# Side-chain changes in a nanobody against a phosphodiesterase GAF domain

The target is a GAF domain of mouse cGMP-dependent 3',5'-cyclic phosphodiesterase. The site is a mostly helical surface, a hydrophobic patch bordered by acidic and polar side chains.

Target sequence: DVSVLLQEIITEARNLSNAEICSVFLLDQNELVAKVFDGGVVDDESYEIRIPADQGIAGHVATTGQILNIPDAYAHPLFYRGVDDSTGFRTRNILCFPIKNENQEVIGVAELVNKINGPWFSKFDEDLATAFSIYCGISI

Starting nanobody (VHH): QVQLVESGGGLVQPGGSLRLSCVASGFSISSSDIIGVGWFRQAPGKEREGLSLIFIANGGSTSYSDSVKGRFTISRDNAKNTVYLQMNSLKPEDTAVYYCVAFRIRAGRISRYWGQGTQVTVSS

Computed backbone of the complex, before any changes:
Amino acid sequence: DVSVLLQEIITEARNLSNAEICSVFLLDQNELVAKVFDGGVVDDESYEIRIPADQGIAGHVATTGQILNIPDAYAHPLFYRGVDDSTGFRTRNILCFPIKNENQEVIGVAELVNKINGPWFSKFDEDLATAFSIYCGISI
Amino acid sequence: QVQLVESGGGLVQPGGSLRLSCVASGFSISSSDIIGVGWFRQAPGKEREGLSLIFIANGGSTSYSDSVKGRFTISRDNAKNTVYLQMNSLKPEDTAVYYCVAFRIRAGRISRYWGQGTQVTVSS
Repeated sequence: DVSVLLQEIITEARNLSNAEICSVFLLDQNELVAKVFDGGVVDDESYEIRIPADQGIAGHVATTGQILNIPDAYAHPLFYRGVDDSTGFRTRNILCFPIKNENQEVIGVAELVNKINGPWFSKFDEDLATAFSIYCGISI
Repeated sequence: QVQLVESGGGLVQPGGSLRLSCVASGFSISSSDIIGVGWFRQAPGKEREGLSLIFIANGGSTSYSDSVKGRFTISRDNAKNTVYLQMNSLKPEDTAVYYCVAFRIRAGRISRYWGQGTQVTVSS
């Protein structure tokens, strides 16, 4: 199952980068559809998470195809706080990166959230994310 | 079976150098299913810390943590199936058990292989 495979890959990236949570969204036309959300596989049709592919941090990364390392989420103009408000979770920092296919086309976006025991994600964390994102793209 | 064996640790004075070796068996460190190979360390009472990796999936590019960048150099010898860590300008803060690591993906599963570790002690 693609979602289980994506969970395994991104969870390893989370563990190695020492992040609290991870998520993976795949592009479906003009929407990003959660396949891994808050570290868990999204496989229940009655609870589907979709966001516009041009909105927020994830939408920016999906559009530009460029990794985005955000030390302070609430200070960033693209950060959408609605999810935090509705869940009570406090996002501190985000490492958001594209998932690309063999043709370098963006087919999804992954996020690592809240660096543990550090102020924010390092260049080393970015390099880890980049390496693991290649395997995410192959898995689709 | 997959195995990673570290060697080259020991006692060294501050400012000194050590070279760690990690010999791999049961897989090739240059195989396309290897995400990365490299080094982590763990000091007493602290979490395991990534130091340097060679990312096979990303063209063999290397990355270093800020704590060791400029002092440590990762390299490999594919013919000997060996990964090296050259550690220069050692500090007491570098005292830790150093682990070789490999991350492999096969059939959609990630396997983490750790060596037994080698002790590095930096003390006057």

Numbering runs sequentially along each chain, without an antibody scheme. All structures and effects on binding are computed, not measured.

At the start, binder I35, I105 and I110 cover target I9, F132 and Y135, while L53 and F55 of CDR2 lie against target F124, D127, L128 and A131. Binder S63 hydrogen-bonds to target D127, and binder R112 forms a salt bridge with target E12. Each mutant is made from and compared with the baseline, the best design so far. All changes are in the binder.

## 1. S32→M and R109→H

S32 in CDR1 makes a backbone hydrogen bond to target Y135, and R109 in CDR3 grazes target L5 and E8. In this mutant, predicted binding is about as strong as in the baseline. M32 keeps the backbone bond, which needs no particular side chain. H109 hydrogen-bonds to target E8, but binder I110 trades target I9 and F132 for E8, so gains and losses may cancel. Neither change is kept.

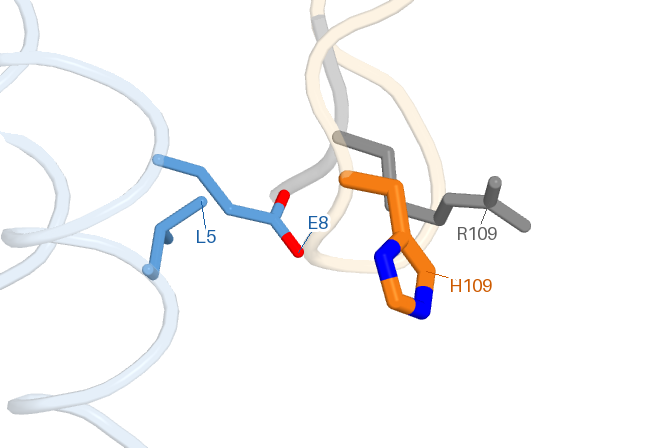
R109→H beside target L5 and E8, with the old side chain gray, the new one orange and target residues blue. Each close-up shows one of several predicted models, with close polar atoms joined by dashes; the text follows the consensus of the predictions, so the two can differ.

## 2. F103→V and I110→L

Both sit in CDR3, F103 against target E12 and L16, and I110 against target I9, E12 and F132. With these changes introduced, binding is predicted to improve greatly, and the mutant becomes the baseline. V103 meets target F132, while L110 rests on target E8, I9 and E12 and makes a backbone hydrogen bond to E8. Removing the bulky ring may let the loop settle against the helices, though neither change can be credited alone.

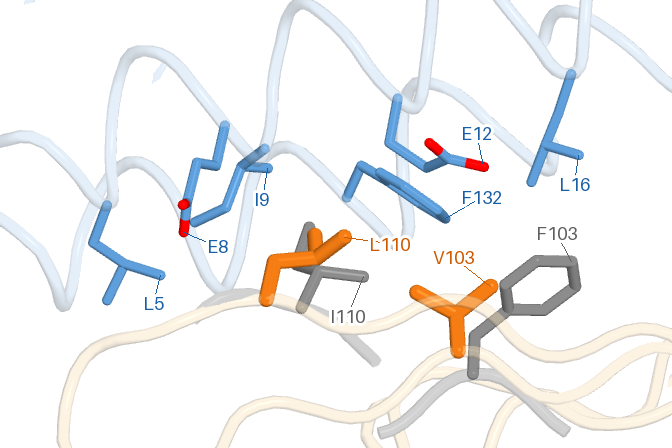
F103→V and I110→L with target E8, I9, E12, L16 and F132.

## 3. I35→Y and L110→H

I35 in CDR1 touches target F132 and Y135, and L110 lies along target E8, I9 and E12. The pair appears highly detrimental to predicted binding and is dropped. No reliable arrangement of the complex emerges. A large ring with a hydroxyl may fit poorly against the target's aromatics, but there are no contacts to test that idea.

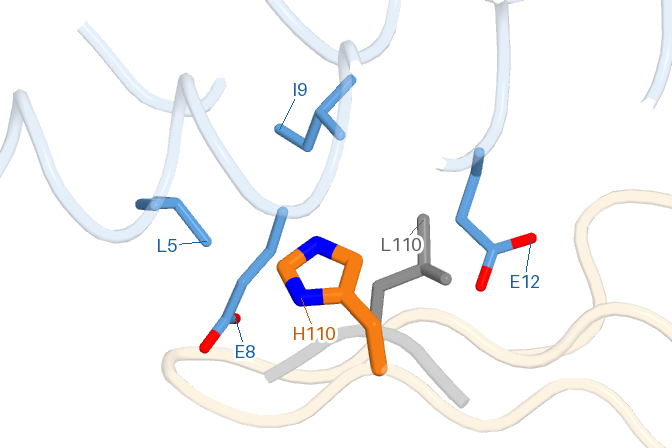
L110→H near target L5, E8, I9 and E12.

## 4. V103→I and I105→V

V103 contacts target F132, and I105, also in CDR3, spans target L5, I9 and Y135. Relative to the baseline, this mutant is expected to bind worse. I103 adds target L16, but V105 retains only L5. Valine may be too short to reach across the patch, although the extra bulk at 103 could also contribute.

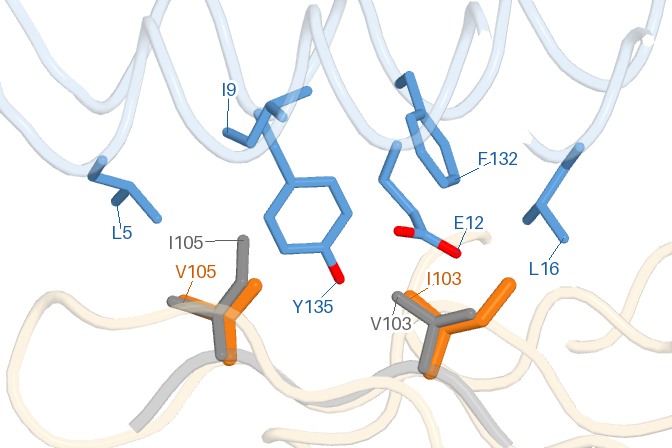
V103→I and I105→V with target L5, I9, L16, F132 and Y135.

## 5. I35→L and V103→I

I35 and V103 share target F132, and I35 also touches target Y135. Here the changes lower computed binding. L35 adds target A131, I103 adds target L16, and new backbone hydrogen bonds reach Y135. These gains do not explain the result, and the baseline stands.

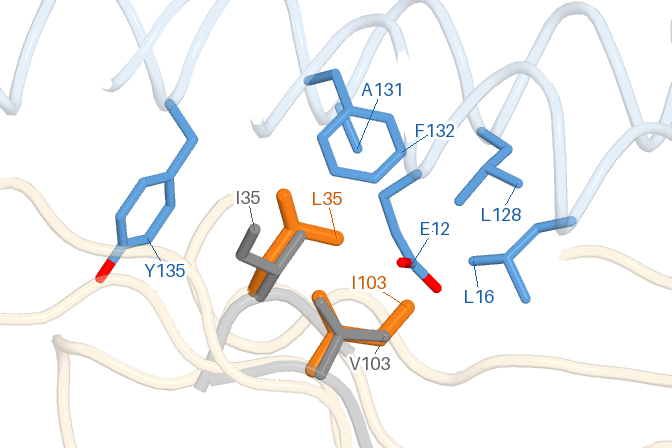
I35→L and V103→I with target L16, A131, F132 and Y135.

## 6. G108→H

G108 in CDR3 only brushes target L5 and E8. The change seems not to matter for predicted binding and is not kept. Histidine stays just as marginal to those residues, suggesting that this position has room for a side chain but little for it to grip.

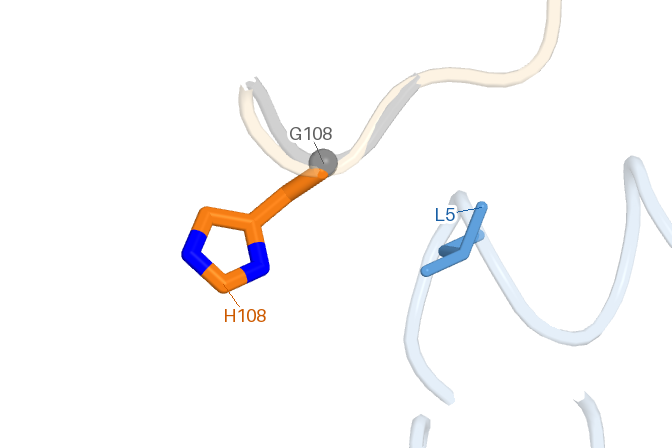
G108→H near target L5.

## 7. N58→Q

N58 in CDR2 has no consistent contact with the target. In this mutant, the modelled interaction is slightly stronger, and Q58 enters the baseline. Glutamine lies against target A131 and I134, probably because its extra methylene brings that nonpolar surface within reach.

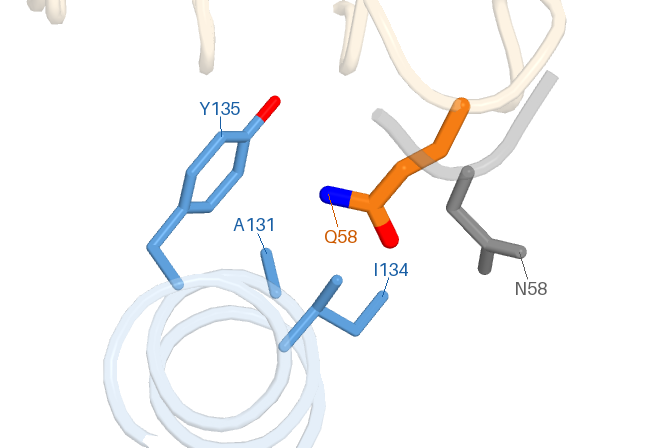
N58→Q with target A131, I134 and Y135.

## 8. Q58→V and L110→K

Q58 touches target A131 and I134, while L110 contacts target E8, I9 and E12. If both are replaced, binding is predicted to improve slightly, so both changes carry forward. V58 adds target Y135, and nearby binder L53 and A57 pick up target L128 and Y135, respectively. K110 makes no lasting contact. Closer CDR2 packing may outweigh that loss, and lysine's charge may suit the acidic neighborhood, but the effects cannot be separated.

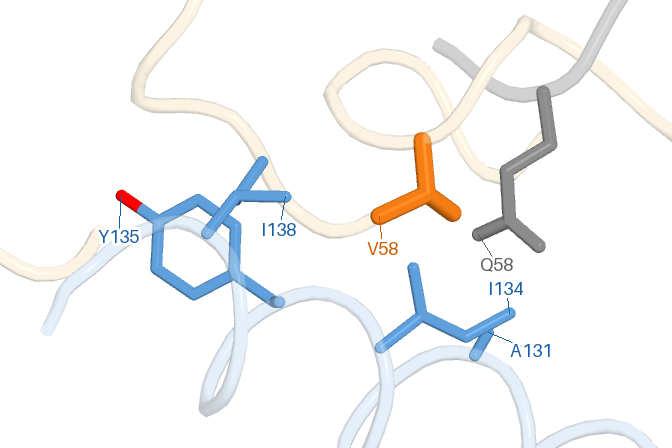
Q58→V with target A131, I134, Y135 and I138.

## 9. S32→L and I105→L

S32 now only skims target Y135, while I105 sits against target I9 and Y135. The pair appears detrimental to modelled binding. L32 remains peripheral, and L105 loses I9. That points tentatively to position 105, where leucine offers the same volume as isoleucine but branches farther from the backbone.

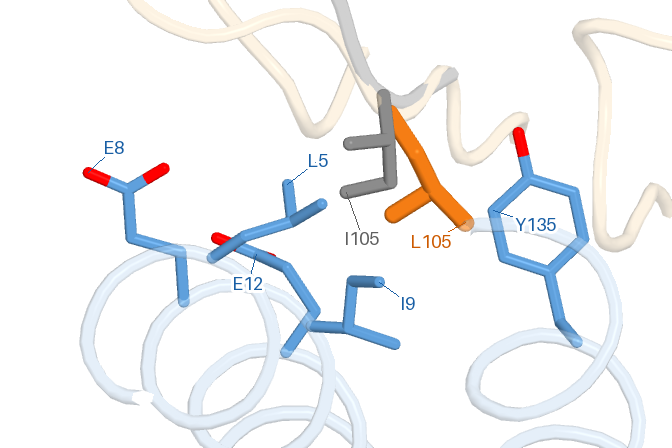
I105→L with target L5, I9, E12 and Y135.

## 10. I35→M

I35 leans on the rings of target F132 and Y135. Relative to the baseline, the methionine mutant is predicted to bind worse. M35 keeps both partners, but binder V103 loses target E12, L16 and F132, all of which it touches in the current baseline. The longer side chain seems to disturb the packing of CDR3.

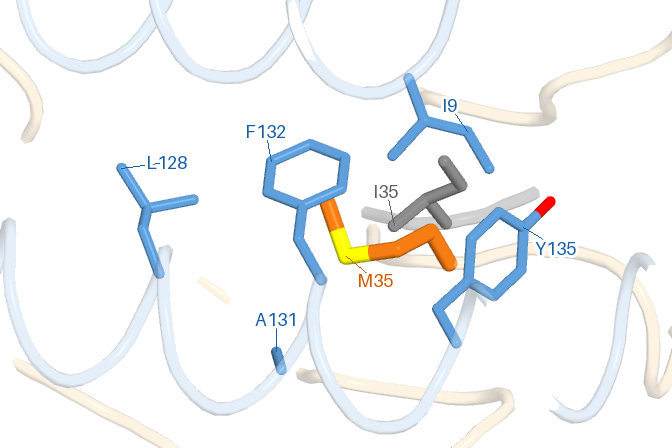
I35→M with target I9, L128, A131, F132 and Y135.

## 11. I35→L and V103→I

This pair returns on a baseline carrying V58 and K110, where I35 touches target F132 and Y135, and V103 touches target E12, L16 and F132. Here it lowers predicted binding. L35 adds target A131, but I103 merely grazes L16, and binder E47 loses its hydrogen bond to target N117. The new shapes may prevent the nanobody from seating evenly.

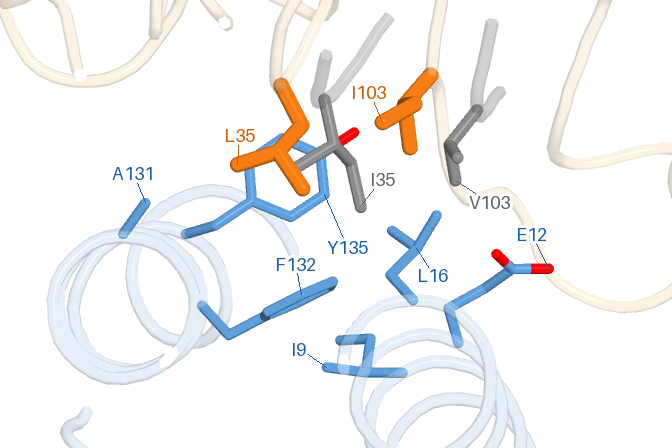
I35→L and V103→I with target E12, L16, A131, F132 and Y135.

## 12. I35→F

An aromatic ring replaces the isoleucine that contacts target F132 and Y135. This seems to hurt computed binding. F35 keeps both and reaches target A131, yet binder V103 comes away from target E12, L16 and F132. Any benefit from pairing aromatic rings is probably outweighed by crowding.

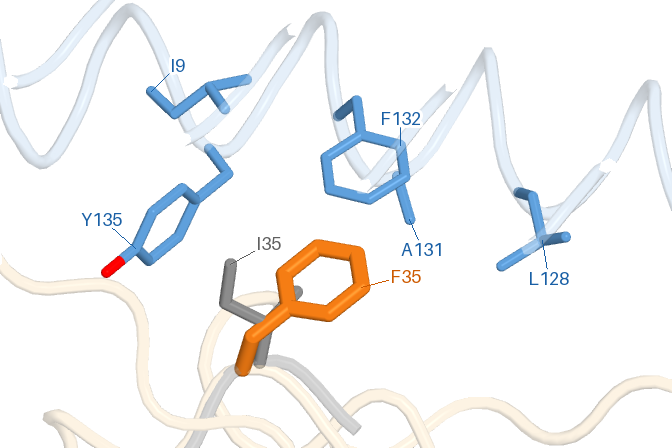
I35→F among target I9, L128, A131, F132 and Y135.

## 13. F55→M

F55 in CDR2 covers target D127, L128 and A131. In this mutant, predicted binding is far weaker than in the baseline, and the nanobody cannot be placed with confidence. Methionine is hydrophobic too, so the broad, rigid face of the ring is likely what matters.

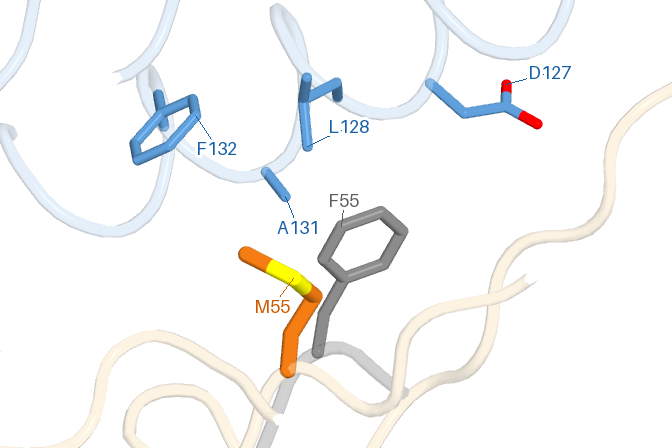
F55→M with target D127, L128, A131 and F132.

## 14. L53→W

L53 in CDR2 rests on target F124 and L128. If tryptophan is introduced, binding is expected to weaken. W53 keeps both and extends to target L16, but binder F40 loses L16 and binder E47 loses its hydrogen bond to target N117. The indole apparently gains its contact by displacing these framework residues.

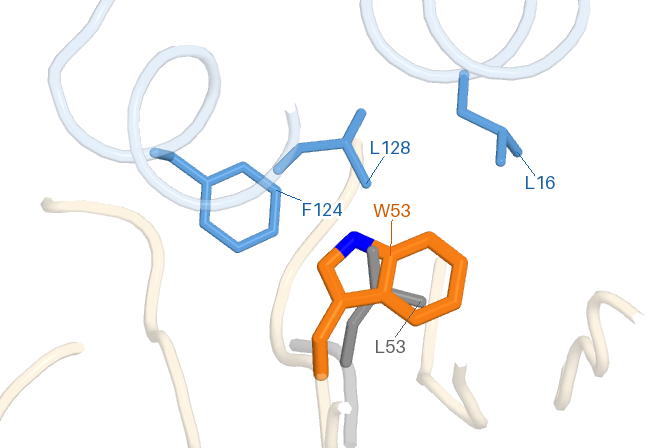
L53→W with target L16, F124 and L128.

## 15. I35→L

Leucine alone now replaces the isoleucine against target F132 and Y135. The change appears detrimental to predicted binding. L35 adds target A131, while binder L53 loses target L128 and binder V103 loses target E12 and L16. Simply moving the branch point seems enough to unsettle the neighbors, so the decline in mutant 11 need not come from V103→I.

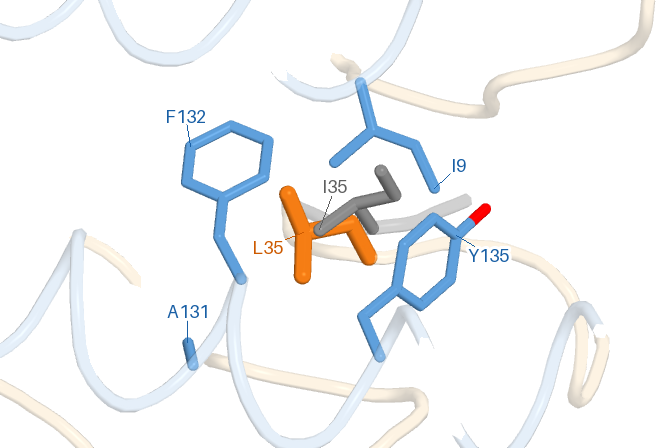
I35→L with target I9, A131, F132 and Y135.

## 16. I35→H and V58→W

I35 contacts target F132 and Y135, and V58 contacts target A131, I134 and Y135. Relative to the baseline, this mutant is predicted to bind far worse. Its placement is too uncertain for contacts to be read. A polar ring at 35 and a very large one at 58 could each disrupt the packing around Y135.

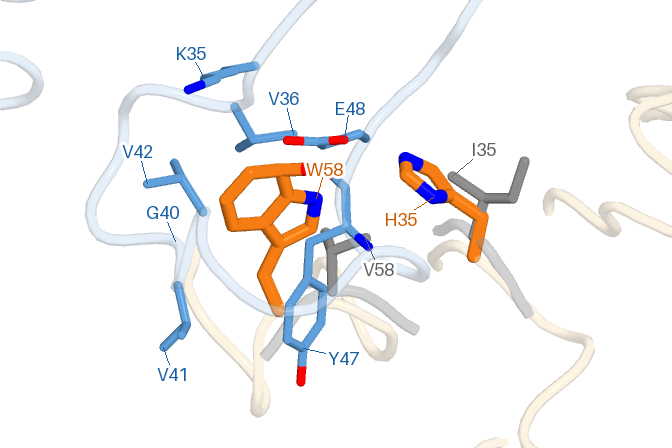
I35→H and V58→W, with the old binder overlaid on the new pose, near target K35, V36, V41, V42 and Y47.

## 17. V58→F and V103→Y

V58 lies on target A131, I134 and Y135, and V103 on target E12, L16 and F132. Here the changes sharply lower computed binding, leaving no trustworthy model of the complex. The rings may overfill spaces that suit valine, though either could be responsible.

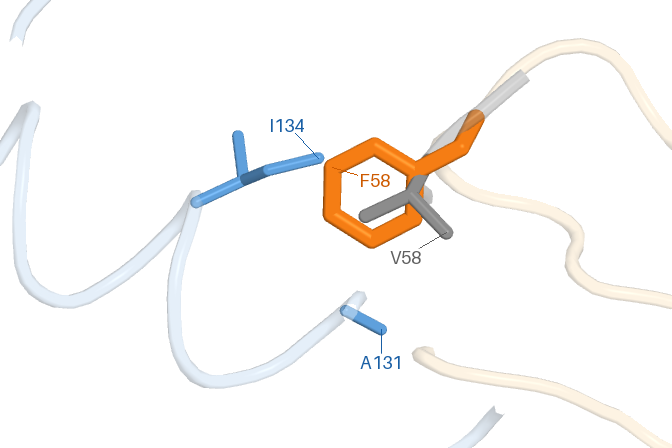
V58→F, with the old binder overlaid on the new pose, near target A131 and I134.

## 18. V58→M and S111→H

V58 touches target A131, I134 and Y135, while S111 in CDR3 touches target E12. The pair seems to hurt predicted binding badly. M58 exchanges Y135 for target T130, and H111 stays on E12 while binder V103 loses it. Added bulk at either position may be at fault, but such modest shifts do not fully explain so large a drop.

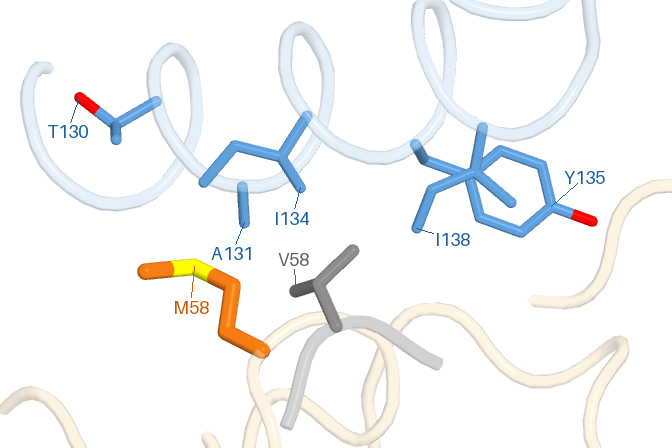
V58→M with target T130, A131, I134, Y135 and I138.

## 19. F55→I

A branched aliphatic side chain replaces the ring lying across target D127, L128 and A131. In this mutant, the modelled interaction is far weaker than in the baseline, with no dependable binding geometry. As with methionine, hydrophobicity alone seems unable to substitute for phenylalanine's flat surface.

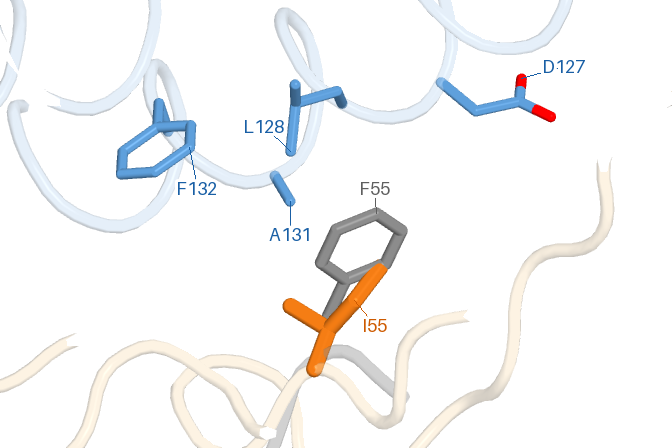
F55→I with target D127, L128, A131 and F132.

## The best design and what the target wants

The best design is mutant 8, which differs from the start by N58→V, F103→V and I110→K. It has a confidently modelled interface and is predicted to bind far better than the starting nanobody.

Final sequence: QVQLVESGGGLVQPGGSLRLSCVASGFSISSSDIIGVGWFRQAPGKEREGLSLIFIAVGGSTSYSDSVKGRFTISRDNAKNTVYLQMNSLKPEDTAVYYCVAVRIRAGRKSRYWGQGTQVTVSS

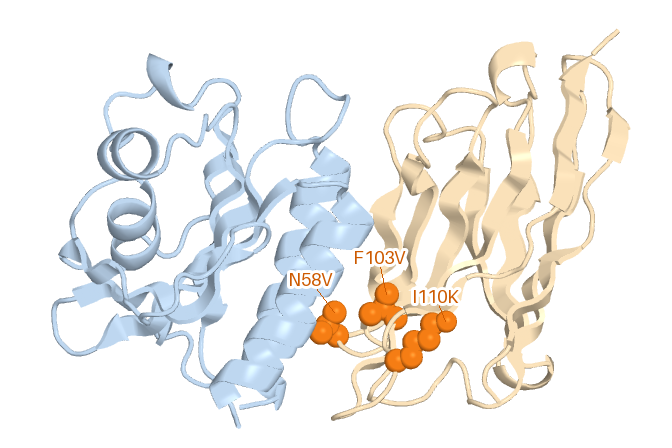
The final complex, with the target pale blue, the binder pale orange and side chains that differ from the start shown as orange spheres.

The predictions favor a closely fitted hydrophobic center. Binder position 55 prefers phenylalanine over target D127, L128 and A131. Position 35 prefers isoleucine against target F132 and Y135, and position 53 does better with leucine than tryptophan. Largely on the evidence of paired changes, compact valines suit 58 and 103, and isoleucine suits 105, where it spans target I9 and Y135.

Around that center, the favored design keeps polar links from binder E47, S63 and R112 to target N117, D127 and E12, respectively, and binder F40 and W114 rest on target L16, although none of these is varied. Peripheral binder positions 32, 108 and 109 look more tolerant.

The predictions argue against removing the ring at 55, enlarging or reshaping 35, and putting aromatic bulk at 53, 58 or 103. They favor side chains that leave their neighbors seated, since an added contact on this surface often comes with losses next door.